Reading a minibinder's interface with a VOC domain protein

The target is a VOC domain-containing protein from Actinoplanes, possibly one domain of a longer chain.

Target sequence: MTVRGLRRIIVSVAELDPALHLYRDALGFVEQYRAGDVVMLQVPDGDLQLLLHQRPPTPGMAGVAAALLVDDVDAMTAAAERAGAIIAAPPADQPWGERQSVLTDPDGHVLCLVSPANG

The site is a stretch of strands bordered by loops. Its strands offer nonpolar side chains, including M40, V102 and V110, alongside polar H53 and Q100, while the loops contribute R55, T58 and W96. A 73-residue minibinder meets it mainly through one helix.

Starting binder: MSDDDNKIIELTKDVKFKDIDGEEQEFTIKVKVKGGSPEKLALGSMELQSNLIDRVARIQERKRRRRLERLRR

This is the structural model for those sequences.
Amino acid sequence: MTVRGLRRIIVSVAELDPALHLYRDALGFVEQYRAGDVVMLQVPDGDLQLLLHQRPPTPGMAGVAAALLVDDVDAMTAAAERAGAIIAAPPADQPWGERQSVLTDPDGHVLCLVSPANG
Amino acid sequence: MSDDDNKIIELTKDVKFKDIDGEEQEFTIKVKVKGGSPEKLALGSMELQSNLIDRVARIQERKRRRRLERLRR
Repeated sequence: MTVRGLRRIIVSVAELDPALHLYRDALGFVEQYRAGDVVMLQVPDGDLQLLLHQRPPTPGMAGVAAALLVDDVDAMTAAAERAGAIIAAPPADQPWGERQSVLTDPDGHVLCLVSPANG
Repeated sequence: MSDDDNKIIELTKDVKFKDIDGEEQEFTIKVKVKGGSPEKLALGSMELQSNLIDRVARIQERKRRRRLERLRR
């Protein structure tokens, strides 16, 4: 039972348009959809997602969160808690088709564990 | 179906967790969604979870910053 890879990076940005000039226009992430203050981007040749969320940016690295792809969110969340993670939101199926938990490491950095829901 | 496109649905998540200092934190995240299609509800849920992640990160960063300020001495 191991981490399969990086699924998503979630980034707080102050304004969407300057961020899109960097991530979409310069770096080549492909815009998938936009709703309100959120833009979902994806690498052109893979599954990695970049979620830009317009809100006041958090200082330092706290404004960036990683979602790690795992095979079994429930088992891995339990293992992470035994290893010192704090569980902020327990595993739950989400309407977008993933099962997700939200946790922090012992220093307070936020991580998400995700898998396809029963897939 | 078309009349439902104008209604506002509020998604809510109550969160309770212990921060890095062991203090219990509790808050509510709310997101309003225009229309009730499955696609719009899924997008709203993703926004809600992103807001949950941000609130947790802000709580923990504030606590980490306070710890570091005490250690500077």

All structures here are models, and computation, not experiment, decides whether a change strengthens, weakens or maintains binding. Every swap is in the binder, and each trial is compared with the parent, the leading design at that point.

Q: What happens with D19Q in the binder's strand and A42T in its helix?

A: The pair is expected to reduce affinity, and the parent stays. Binder D19 only grazes target I86, while A42 rests against target P95 and W96. Branched threonine might crowd that spot, but the variant cannot be placed reliably, so the cause is uncertain.

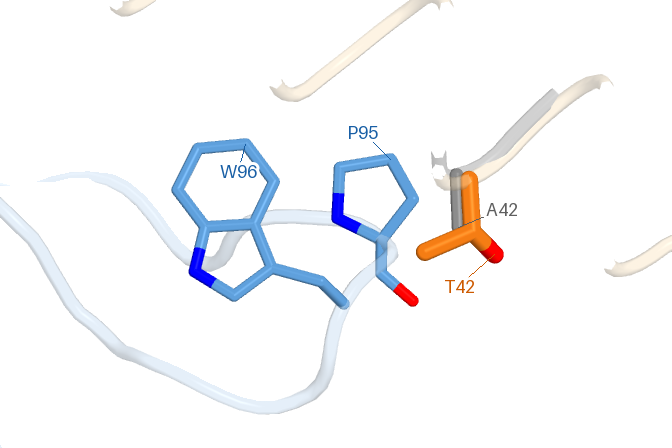
A42T near target P95 and W96, with the variant laid onto the parent's pose; close-ups show old side chains in gray, new ones in orange and target residues in blue. Each close-up shows one of several predicted models, with close polar atoms joined by dashes; the discussion ignores those that don't recur across predictions.

Q: How does the binder fare with I20L, in a loop, and A42S?

A: These swaps are expected to enhance affinity and are carried forward. Leucine settles against target D107 and G108, which isoleucine only brushed. Serine keeps the contact with target W96 and hydrogen-bonds to the backbone of P95. Either improvement in fit could be responsible.

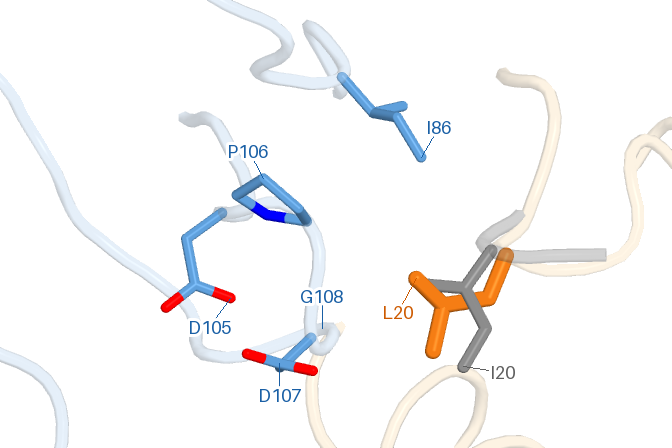
I20L with target I86 and the stretch from D105 to G108.

Q: What about L20E with I53F, in the helix?

A: Affinity is expected to fall, so neither is kept. Glutamate leaves target D107 and G108 for I86, perhaps repelled by the aspartate. Phenylalanine retains isoleucine's contacts with target V102, V110 and C112 and also reaches I10 and A65. However, hydrogen bonds to the target backbone at P95 and P56 disappear, suggesting that the added bulk may shift the helix.

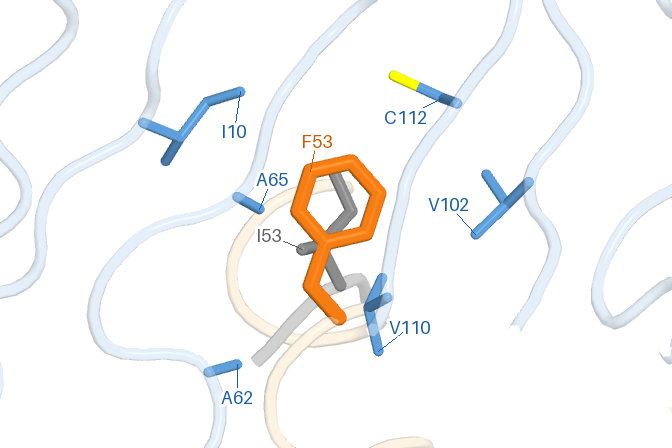
I53F among target I10, A65, V102, V110 and C112.

Q: What follows from the helix swaps L43Y and S45G?

A: An enhancement of affinity is expected, and this becomes the parent. Tyrosine lies against target Y33 and A35 as leucine did, possibly benefiting from an aromatic neighbor. Glycine largely gives up serine's contact with target P95 and W96, while binder M46 gains target L51. The helix may seat better, though neither swap can be credited alone.

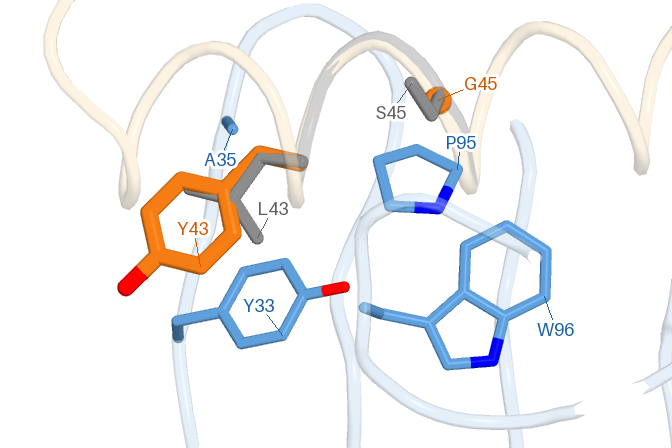
L43Y and S45G with target Y33, A35, P95 and W96.

Q: How do N51L and I53M, mid-helix, affect the design?

A: They are expected to reduce affinity sharply and are dropped. Leucine touches target H53 but cannot make asparagine's hydrogen bond to it. Methionine meets the same nonpolar patch as isoleucine, although its flexible chain may hold the helix less firmly. Contacts with target L51, Q94 and A62 are lost elsewhere.

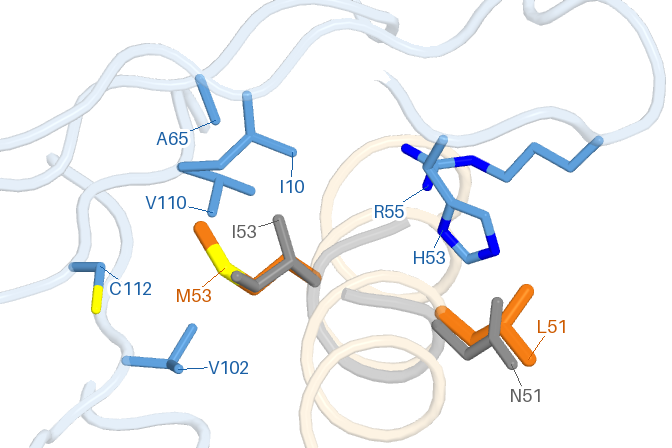
I53M and N51L with target H53, R55, V102, V110 and C112.

Q: And V56I with A57S, further along the helix?

A: Here the expectation is reduced affinity, leaving the parent in place. Isoleucine reaches target A88 and V110, just as valine does, while serine loosens alanine's contact with target A62. Binder L52 also loses target A89. Both replacements are larger, and this face may have little room to spare.

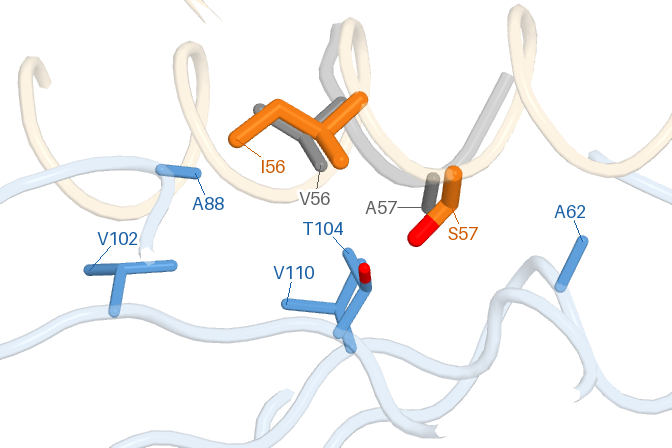
V56I and A57S near target A62, A88 and V110.

Q: What comes of Q49S and A57G in the helix?

A: Together they are expected to enhance affinity, and both stay. Serine gives up glutamine's contact with target Q94 but preserves the contact with W96 and the hydrogen bond to Q100. Glycine scarcely reaches target A62, and binder V56 loses target V110. Smaller side chains might ease crowding, but the contacts alone do not explain the gain.

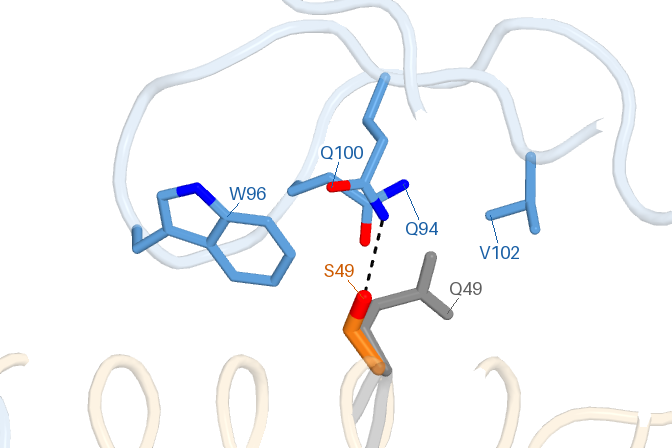
Q49S beside target Q94, W96, Q100 and V102.

Q: What is the effect of E61W and R65Y, late in the helix?

A: A large reduction in affinity is expected, and the parent stands. Binder E61 skims the target loop from P59 to A62, and R65 skims target P59. Neither aromatic replacement finds a lasting partner. Binder R64 gains a hydrogen bond to the backbone of target D107, so the size of the loss is hard to explain from contacts.

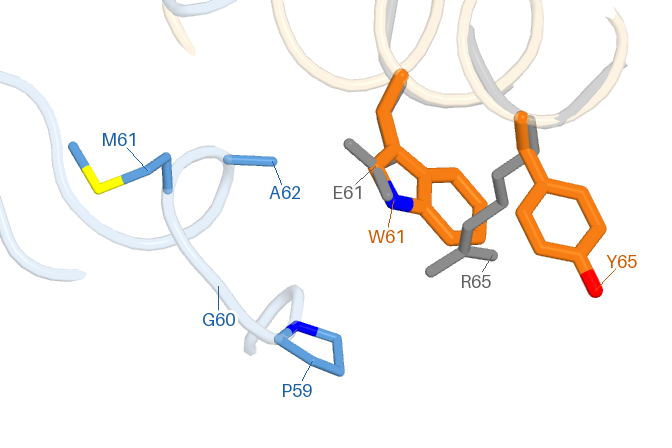
E61W and R65Y by target P59, G60, M61 and A62.

Q: How does S49D fare alongside E61M?

A: This pair is expected to reduce affinity greatly and is set aside. Aspartate keeps serine's contacts with target W96 and Q100, and methionine now leans on target M61 and A62. New hydrogen bonds form to target R55 and H109, while the contact with A89 goes. Sheltering a charge beside tryptophan may be costly, or removing binder E61 may hurt.

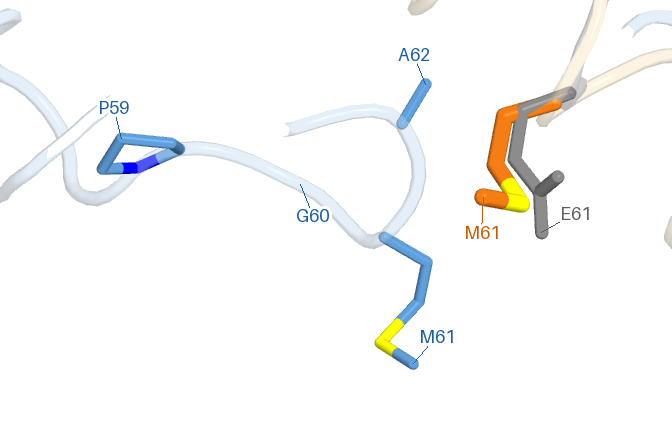
E61M against the target loop from P59 to A62.

Q: What do D19Y and L20N do where the binder's strand meets its loop?

A: Expected affinity drops steeply, so both are discarded. Tyrosine gains target I86, but asparagine has no stable partner where leucine met target D107 and G108. The helix also loses contacts with target L51, A89 and V102. As with L20E, losing the nonpolar side chain may remove a useful support.

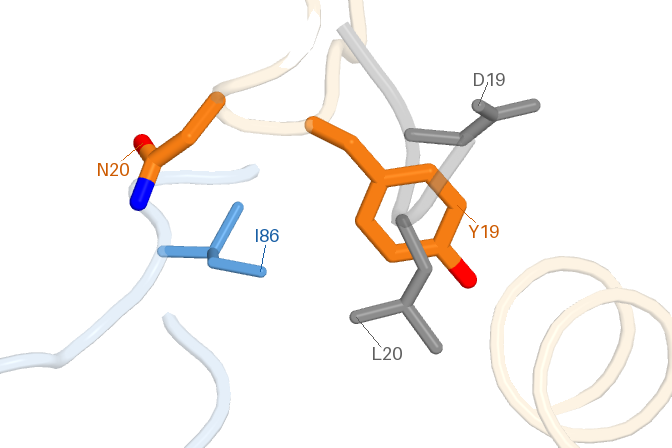
L20N and D19Y near target I86, with the old binder laid onto the new pose.

Q: What happens with I53V and Q60P in the helix?

A: They are expected to reduce affinity severely, and the parent remains. Binder I53 sits on target V102, V110 and C112, while Q60 hydrogen-bonds to target T104 and touches G108. Valine is shorter, and proline both lacks the side-chain amide and tends to break helices. These are only possible causes, since the variant has no dependable modelled placement.

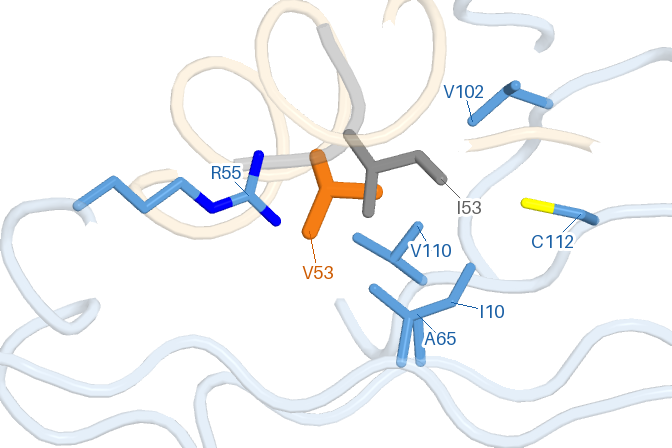
I53V with target I10, A65, V102, V110 and C112.

Q: What about the helix pair S42K and N51F?

A: Reduced affinity is expected, and neither goes forward. Lysine touches target W96 as serine does. Phenylalanine presses against target H53 and R55, which asparagine only grazes in this parent. Other contacts are rearranged: binder Y43 trades target A35 for M40, and binder M46 loses target R8 and L51. The larger residues may displace the helix.

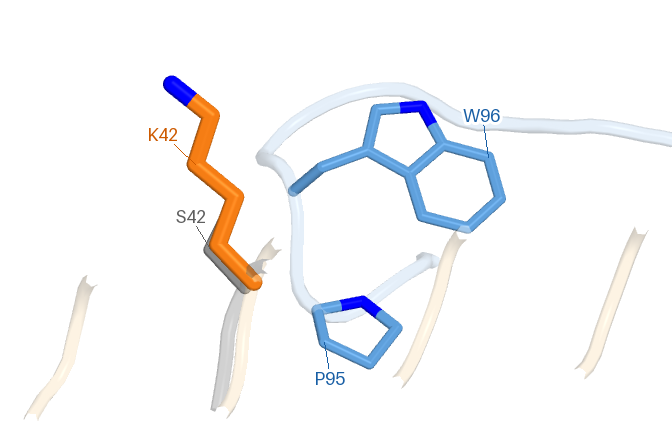
S42K beside target P95 and W96.

Q: How does the design respond to K18Y in the strand and S50E in the helix?

A: The swaps are expected to reduce affinity substantially and are not retained. Binder K18 hardly reaches target I86, whereas S50 hydrogen-bonds to target H53 and R55. Glutamate could attract arginine but may be too long for this space. The variant's position is too uncertain to confirm that.

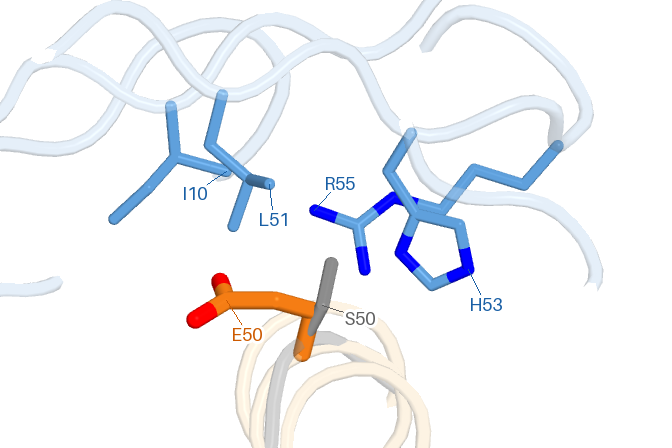
S50E among target I10, L51, H53 and R55.

Q: What results from S42A and D54N in the helix?

A: The combination is expected to enhance affinity and becomes the parent. The restored alanine still meets target W96, and serine's earlier bond to P95 is already absent in the parent. Asparagine gives up aspartate's salt bridge with target R55 but stays against it and hydrogen-bonds to target T58. Binder N51 bonds to target R55, and V56 regains target V110. Neutral hydrogen bonds may suit this loop, though alanine's preference for helices could also contribute.

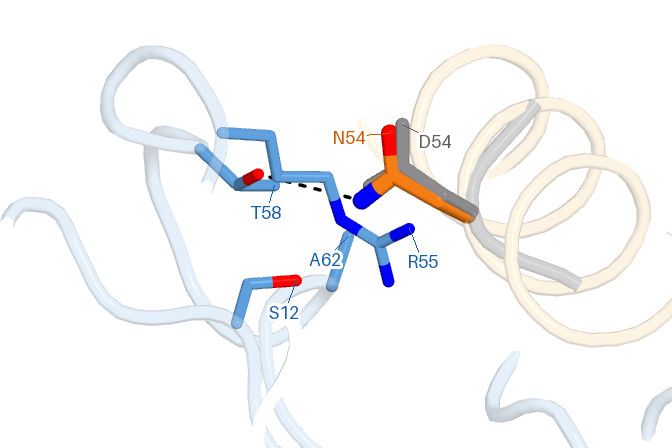
D54N with target S12, R55, T58 and A62.

Q: What follows from F17M in the strand and R58Q in the helix?

A: Affinity is expected to decline, so the parent is unchanged. Methionine touches target A88 as phenylalanine does, but without a rigid ring. Glutamine only brushes target T58 and A62, whereas arginine lies along target T58. Losing that support may matter.

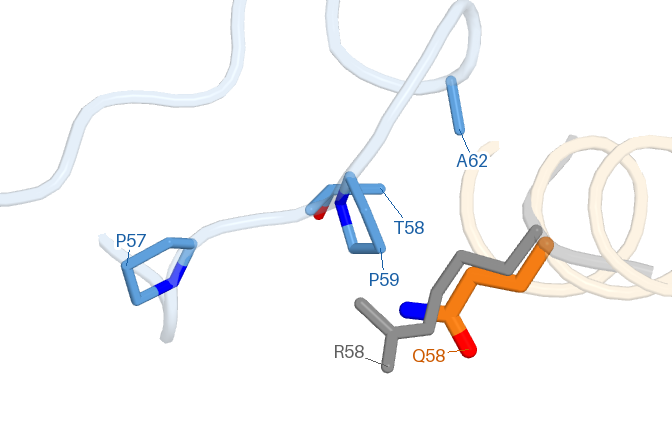
R58Q near target P57, T58, P59 and A62.

Q: And F17W with R58F?

A: These are expected to reduce affinity markedly and are left out. Tryptophan keeps the contact with target A88, but phenylalanine abandons target T58 and just grazes A62. Binder Q60 loses its hydrogen bond to target T104, and binder E47 approaches the like-charged target D37. The bulkier strand residue may nudge the interface out of alignment.

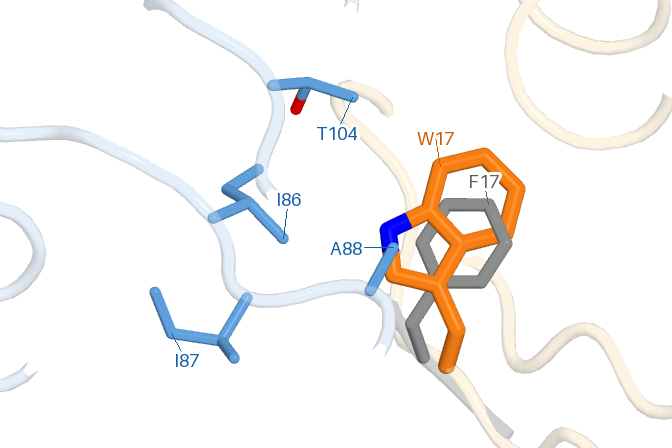
F17W by target I86, I87, A88 and T104.

The best design comes from the S42A and D54N trial. It carries I20L, L43Y, S45G, Q49S, D54N and A57G, has a confidently modelled interface, and is expected to have much higher affinity than the start.

Final binder: MSDDDNKIIELTKDVKFKDLDGEEQEFTIKVKVKGGSPEKLAYGGMELSSNLINRVGRIQERKRRRRLERLRR

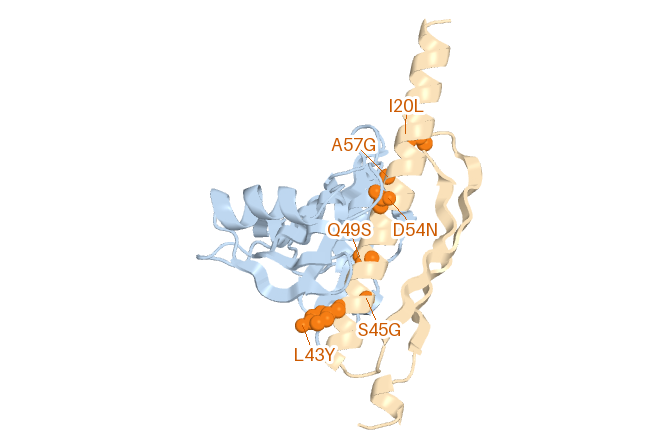
The final complex, with the target in pale blue, the binder in pale orange and side chains that differ from the start as orange spheres.

Because swaps come in pairs, preferences at single positions remain inferences. The predictions favor a helix with a nonpolar core: binder M46 against target M40, L51 and W96, L52 and V56 near target A88, A89 and V110, and isoleucine at 53 over target V102, V110 and C112. At the edges, they favor binder F17 on target A88, L20 on target D107 and G108, Y43 on target Y33 and A35, and R58 along target T58.

They also favor uncharged hydrogen bonders: binder S49 for target Q100, S50 and N51 for the target's H53 and R55 region, N54 for target T58, and Q60 for target T104. Binder positions 42, 45 and 57 do best small. The predictions argue against charge at binder 49 or 50, polar residues at 20, hydrophobic ones at 51 or 61, proline at 60, and bulk that adds local contact while unsettling the rest of the helix.